The target was a GNAT family acetyltransferase from Halobacteria: MTDLLESSSLSVRRVEQADAPALATLYRRAYQTAADEGFPSNMVDIEADTVSSWLERDATTILAETEADTPIGTARLLEERDVPYAERLAVDPDWQGQGIGAQLMDQLESIAQEKGYDRVQLSTYTGHPFLLEWYRNRGYERTETREVADRPYDMCSMEKPL

The starting binder was a nanobody: QVQLVESGGGSVQAGGSLRLSCAASGRSIIFAVRAWFRQAPGKERENVAVIRVILETTYYAESVKGRFTISRDNAKNTVYLQMNSLKPEDTAVYYCAANTKPGRYPGLPEAYSYWGQGTQVTVSS

Modelled complex:
């Protein structure tokens, strides 16, 4: 019992282009959970080629893996703007509820601080039962609500000083 | 349970080399920063080296710059301390440390919530 728990570990690294297929699978699995909760998006059908094109942008994308190299979580910090933007936070459904999302956000915020940014922005669903409060508890404050014409839900912009 | 396990300590003559390893284990935990500290008898624990996991930026104590190198093996969730040109004053118990956040001051022991048990390094004249 104890030895199995002690031999298990997670690691995190920057994503490489070769990871695009594994990322696509992770996104599809994770965003299916959001779709089931009433927040459908094209992420449930995302293809590796689309992910590959995202990896060419000015961004830092990170991947958490098991010792067996199984991808279980990802997040990215888009750096093409004056204020970096956290997006595409995804945790494999089999690993949700274990604090991994919080740890990935900690990584992005640390990366932004190390690179000299003084705040991080993101968007989340205004109608989600938990996510808005979850980000507030992390120090994000709501800045504006945006209507999204092609979806059955609105987005809320949030920002955290570093 | 989260565990950090050091290995590679031992005795060596001045001018020699040793490589320390620190393996991390624990389900559902992801470390953002890894570090080595050391404590000689009668002295305070001091930082030797730090590595931030994603950007791989490193920091070294002045007393070891150019002689020690911290590195990481992503696949094994293991950090190393390569110690070259060892001196008697490098004699100490070496501890690896880790945290899920890098903290404002990663050279301070307070920045780290997870610690190994330590491994002895002895450098003789």
């Amino acid at each position: 019992m104890t030895d199995l728990l002690e031999s298990s570990s997670l690691s995190v690294r920057r994503v490489e282009q070769a990871d695009a297929p594994a990322l696509a699978t992770l996104y599809r699995r994770a965003y299916q959970t959001a779709a089931d909760e009433g927040f459908p998006s094209n992420m449930v059908d995302i293809e590796a080629d689309t992910v590959s094109s995202w990896l060419e942008r000015d961004a830092t994308t990170i991947l958490a893996e098991t010792e067996a190299d199984t991808p279980i979580g990802t997040a990215r910090l888009l750096e093409e703007r004056d204020v970096p933007y956290a997006e595409r936070l995804a945790v494999d459904p089999d690993w949700q509820g274990q604090g991994i999302g919080a740890q990935l956000m900690d990584q992005l915020e640390s990366i932004a601080q190390e690179k000299g940014y003084d705040r991080v922005q993101l968007s989340t669903y205004t109608g989600h039962p938990f996510l808005l409060e979850w980000y507030r508890n992390r120090g994000y404050e709501r800045t504006e609500t945006r209507e999204v014409a092609d979806r059955p839900y609105d987005m809320c912009s949030m920002e955290k000083p570093l | 349970q989260v565990q950090l396990v050091e290995s590679g300590g031992g005795s060596v003559q001045a001018g020699g080399s040793l490589r320390l390893s620190c393996a991390a284990s624990g389900r559902s935990i992801i470390f953002a920063v890894r570090a080595w500290f050391r404590q000689a008898p009668g002295k305070e624990r001091e930082n030797v080296a730090v590595i931030r996991v994603i950007l791989e930026t490193t920091y070294y104590a002045e007393s070891v710059k150019g002689r020690f190198t911290i590195s990481r093996d992503n696949a094994k969730n293991t950090v190393y301390l390569q110690m070259n040109s060892l001196k008697p004053e490098d004699t100490a118990v070496y501890y690896c440390a880790a945290n899920t956040k890098p903290g404002r001051y990663p050279g301070l022991p307070e920045a780290y919530s997870y610690w190994g048990q330590g491994t002895q390094v002895t450098v003789s004249s």

The site spanned a target helix carrying Q103, D106, Q107, S110, I111 and E114, and a neighboring strand running from L10 to R14. The nanobody's CDR1 lay across both, CDR2 reached toward I111 and E114, and CDR3 met D106 and S110. Residues are numbered sequentially along each chain, not by an antibody scheme. All structures and outcomes here were computed rather than measured, so real binding may differ.

## Design 1: T100Y

In CDR3, T100 only grazed target Q103 and D106. Replacing it with tyrosine reduced predicted binding. The ring merely brushed D106, and binder T57 stopped resting against target E114. The added bulk apparently found nothing to fill, and the start remained the running best.

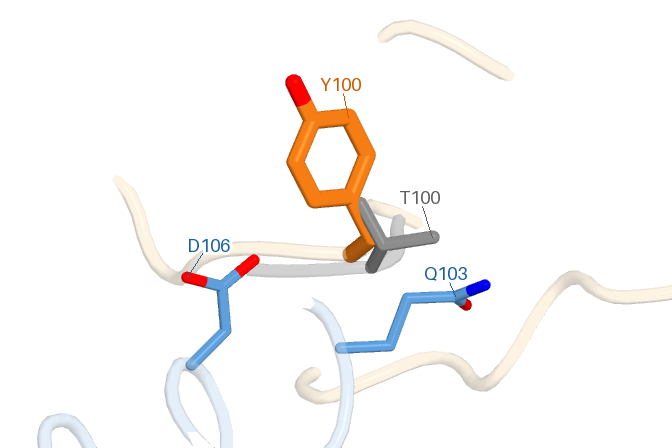
T100Y beside target Q103 and D106, with the old side chain gray, the new one orange and target residues blue. Only one of the repeated predictions is pictured each time, with dashes for its possible hydrogen bonds; the text follows the consensus of the predictions, so the two can differ.

## Design 2: I30L

I30 in CDR1 nestled against target L10, V12 and Q103, its backbone hydrogen-bonded to Q103. With leucine there, predicted binding was essentially unchanged. L30 kept the bond and traded V12 for S11, A64 and L104, seemingly an even exchange between similar hydrophobic side chains. The swap was not kept.

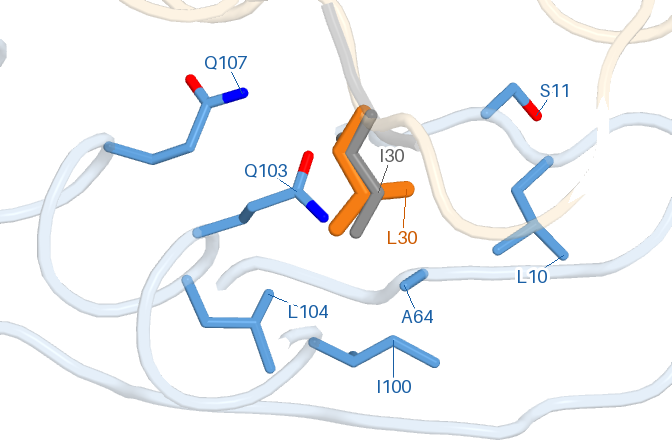
I30L among target L10, S11, A64, Q103 and L104.

## Design 3: G26S/R27W/F31T/T57R

The backbones of G26 and F31 hydrogen-bonded to target S8 and Q107 respectively, R27 skimmed L5, S8 and Q98, and T57 bonded to E114. Swapping all four made the nanobody less likely to bind, by the model. S26 bonded to target L10 instead and R57 to the E114 backbone, while W27 made only glancing contacts. The bonds from binder 31 to Q107 and binder S28 to Q98 disappeared, suggesting a disturbed CDR1, though no single swap could be blamed.

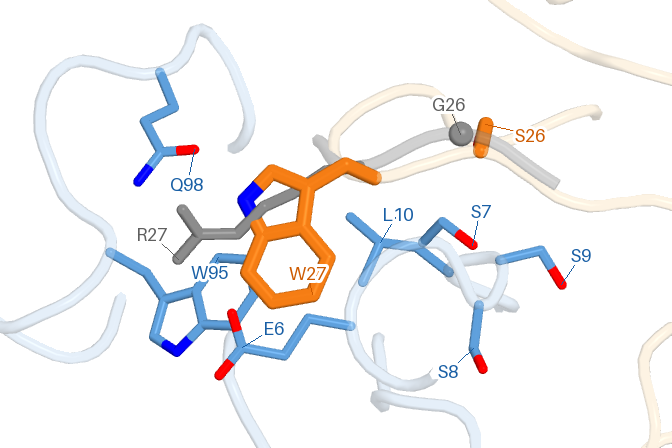
R27W and G26S near target E6, S7, S8, L10 and W95.

## Design 4: I29L/I30W/F31W/K101R

I29 lightly touched target L10 and Q103, next to the hydrophobic contacts of I30 and the F31 bond to Q107. In CDR3, K101 lay against target D106. Predicted binding fell sharply, and the model could not place the variant reliably. Adjacent tryptophans may have crowded CDR1, but their effect could not be separated from the other swaps.

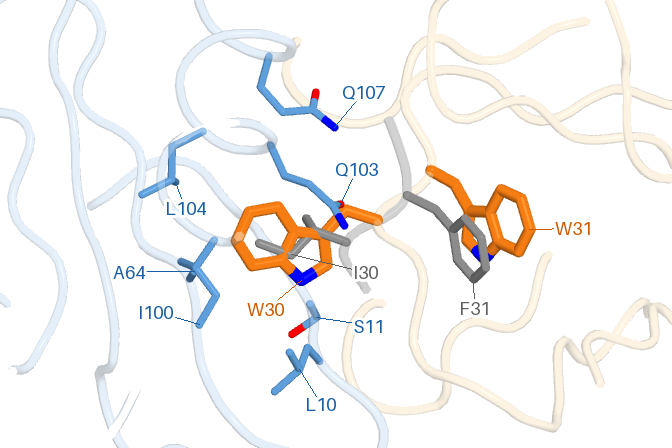
I30W and F31W with target L10, A64, Q103, L104 and Q107.

## Design 5: G26R

G26 formed a backbone-to-backbone hydrogen bond with target S8. Arginine in its place reduced predicted binding. That bond vanished, although binder R27 gained one to the target L5 backbone. Glycine may have allowed a loop shape that residues with side chains adopt less easily, which would also fit the shifted bond of G26S.

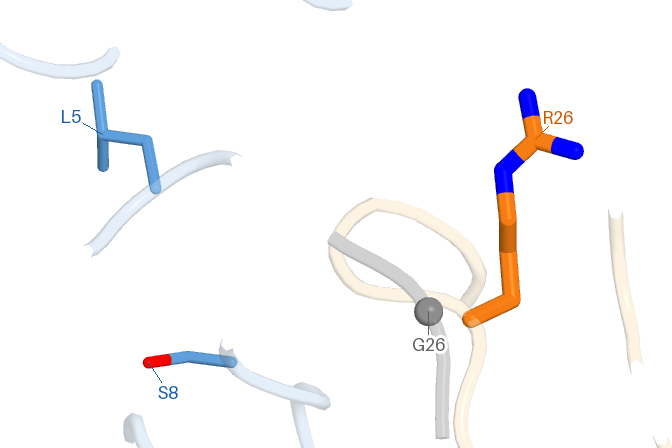
G26R near target L5 and S8.

## Design 6: I29Q/T57K

I29 sat at the fringe of target L10 and Q103, while T57 in CDR2 touched and hydrogen-bonded to E114. By the model, this pair was less likely to bind. K57 formed a salt bridge with E114, Q29 stayed peripheral, and binder A24 gained a bond to target S9. However, binder S28 and F31 lost their bonds to Q98 and Q107, which may have outweighed the new charge pair.

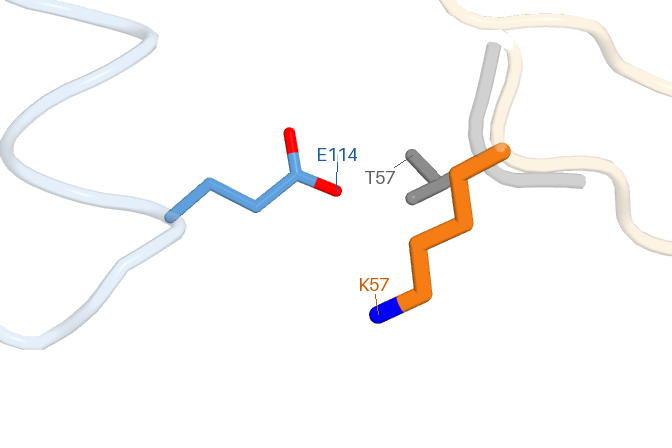
T57K beside target E114.

## Design 7: L55D

L55 in CDR2 leaned against target I111, E114 and K115. Aspartate greatly reduced predicted binding, leaving no dependable model of the complex. The likely reason was that it removed a hydrophobic cover from I111 while putting a negative charge beside E114.

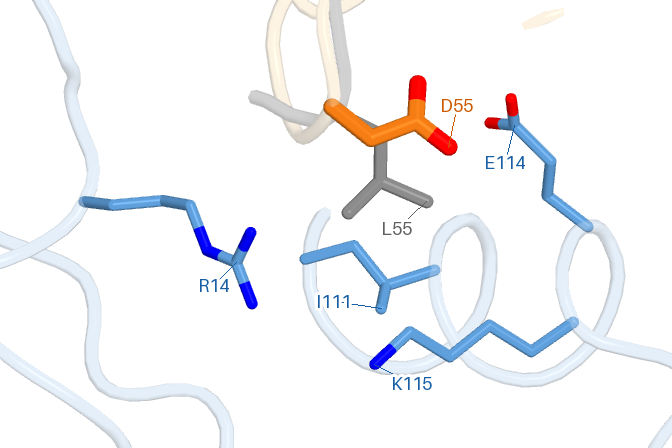
L55D, overlaid on the earlier design's pose, with target R14, I111, E114 and K115.

## Design 8: R27H/I29T/R52S/L55H

R27 and I29 had only faint contacts, but R52 formed a salt bridge with target E114 and L55 covered I111. Together these swaps made binding far less likely, by the model, and the binder's position became uncertain. Losing leucine at 55 again was a plausible cause, although the other swaps could have contributed.

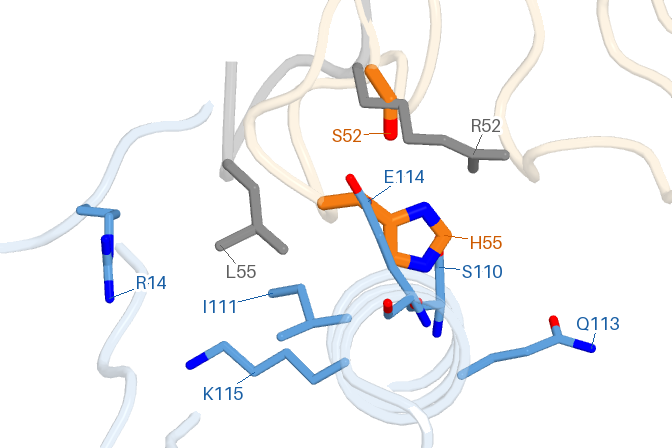
L55H and R52S, overlaid on the earlier design's pose, near target I111, E114 and K115.

## Design 9: S28G/I30F/A32K/I54V

S28 hydrogen-bonded to target Q98 and Q103, I30 lay against L10, V12 and Q103, and A32 grazed Q107. In CDR2, I54 sat among target V12, R13, R14, I62 and I111. Predicted binding was reduced. F30 and V54 kept those neighbors and added more, and K32 reached D106 and Q107. Yet G28 lost the Q98 bond, binder F31 lost its Q107 bond, and binder T57 and K101 loosened from E114 and D106. The new contacts apparently did not repay these losses.

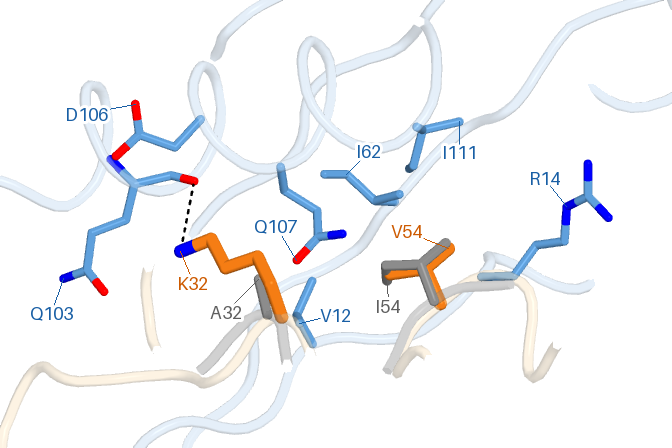
I54V and A32K with target V12, R14, I62, D106, Q107 and I111.

## Design 10: P102S/G103S

In CDR3, P102 rested on target S110, and G103 had no lasting contact. Two serines improved predicted binding, and this design became the running best. S102 hydrogen-bonded to S110 through its backbone and also bonded to E114, while S103 just brushed Q113. Binder R104 gained a bond to the target L162 backbone and I30 reached Q107, though T57 let go of E114. Removing proline frees a backbone NH and relaxes the loop, which may have helped CDR3 settle against the helix.

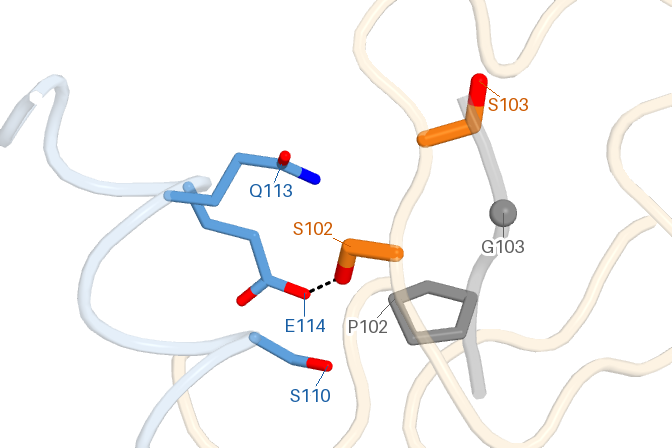
P102S and G103S beside target S110, Q113 and E114.

## Design 11: R27K/I54Y

In the new running best, R27 skimmed target S8, and I54 still sat among V12, R13, R14, I62 and I111. This pair cut predicted binding drastically, with no trustworthy placement of the binder. Tyrosine was probably too large for a space that had accommodated isoleucine and valine, though R27K was not tested alone.

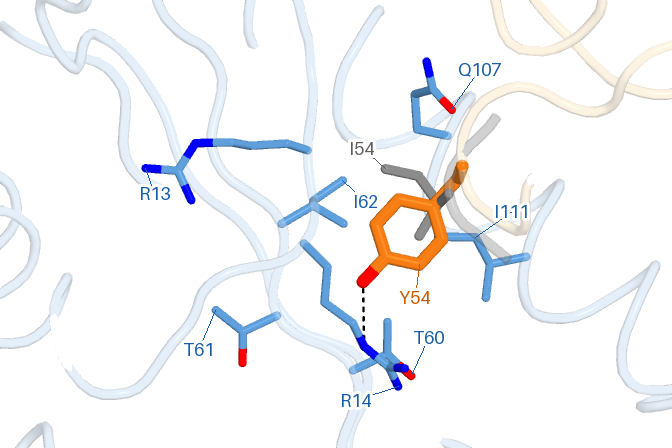
I54Y among target R13, R14, I62, Q107 and I111.

## Design 12: S102G

S102 touched and hydrogen-bonded to both target S110 and E114. Glycine left predicted binding about the same, and serine was retained. G102 kept only the backbone bond to S110, and binder I30 slipped off Q107. The earlier gain therefore seemed to depend little on this serine's side chain.

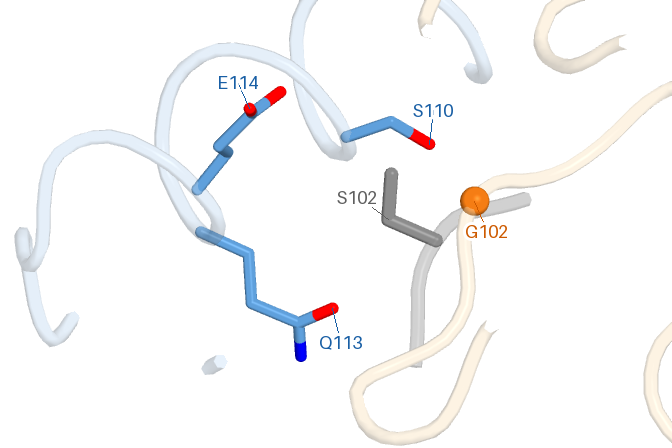
S102G near target S110, Q113 and E114.

## Design 13: F31L

F31 hydrogen-bonded to target Q107 through its backbone. The leucine variant was less likely to bind, by the model. L31 lost that bond, and in CDR3, S102 loosened from target S110 and R104 lost its bond to L162. The phenyl ring may have supported the shape of the loops, since threonine here had also lacked the Q107 bond.

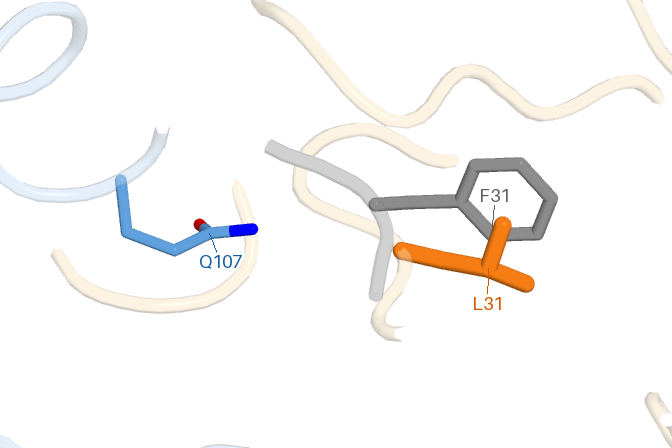
F31L beside target Q107.

## Design 14: I30L

I30 now touched target Q107 as well as L10, V12 and Q103. On this background, leucine improved predicted binding and joined the CDR3 serines in the running best. L30 kept V12 this time, added S11 and A64, and bonded through its backbone to both Q103 and Q107. The remodelled CDR3 may have shifted the fit enough for a previously neutral swap to help.

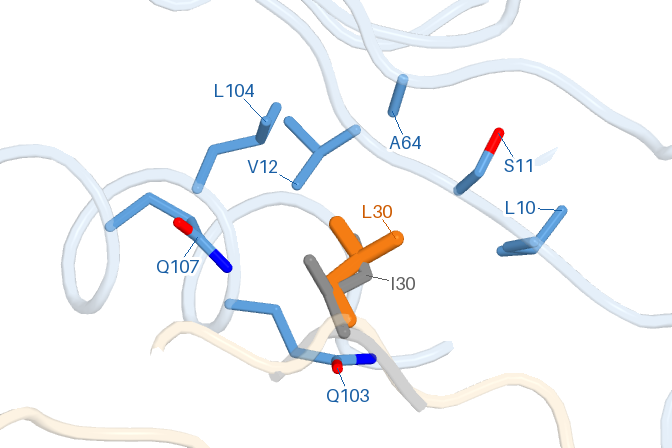
I30L among target L10, S11, V12, A64, Q103 and Q107.

## Design 15: S28G/R52Y/I54V/K101R

By now S28 bonded to the target S8 backbone and touched L10. R52 lay against E114 without its salt bridge, I54 met V12, R13, I62 and I111, and K101 touched D106. Predicted binding improved, and all four swaps were kept. G28 made backbone-to-backbone bonds with target L5 and S8, Y52 rested on E114, and V54 traded R13 for R14. R101 formed a salt bridge with D106, despite the like charge of target R138 nearby. Binder L55 regained I111, and S102 added bonds to S110 and Q113. Backbone pairing and the salt bridge were plausible contributors, but no swap was isolated, and three had appeared in designs that fared worse.

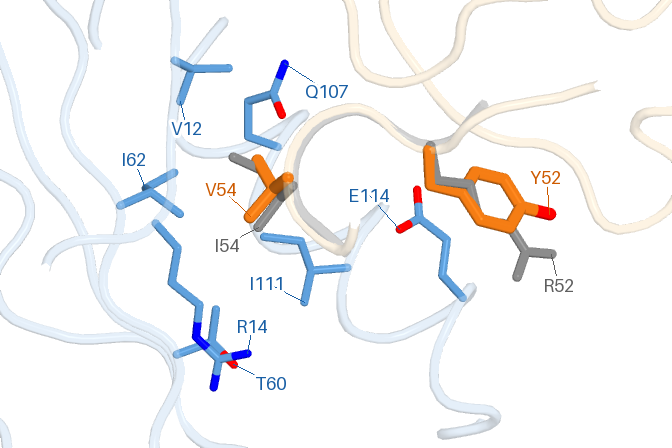
I54V and R52Y with target V12, R14, I62, I111 and E114.

## What the predictions favor

The best design overall carried S28G/I30L/R52Y/I54V/K101R/P102S/G103S. It had a confidently modelled interface and was far more likely to bind than the start, by the model.

Its sequence was: QVQLVESGGGSVQAGGSLRLSCAASGRGILFAVRAWFRQAPGKERENVAVIYVVLETTYYAESVKGRFTISRDNAKNTVYLQMNSLKPEDTAVYYCAANTRSSRYPGLPEAYSYWGQGTQVTVSS

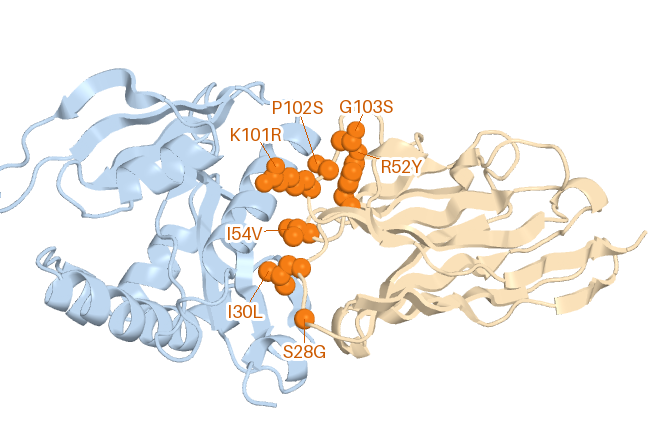
The whole final complex, with the target pale blue, the binder pale orange and side chains that differ from the start as orange spheres.

The predictions favor medium-sized aliphatic side chains on this target's hydrophobic patches: leucine at binder 30 against L10, V12 and A64, valine or isoleucine at 54 against V12, I62 and I111, and leucine at 55 against I111 and K115. Around these, they favor backbone hydrogen bonds from CDR1 to target L5, S8, Q103 and Q107, with glycine at binder 26 and 28 and phenylalanine at 31. Along the helix, the preferred combination has tyrosine at binder 52 against E114, arginine at 101 facing D106, and a small residue other than proline at 102 bonding to S110.

The predictions argue against aspartate at binder 55, tyrosine at 100 and replacing G26 or F31. Less certainly, because they were tested only in combinations, they also disfavor aromatics at 30 or 54, histidine at 55 and positive charges at 57.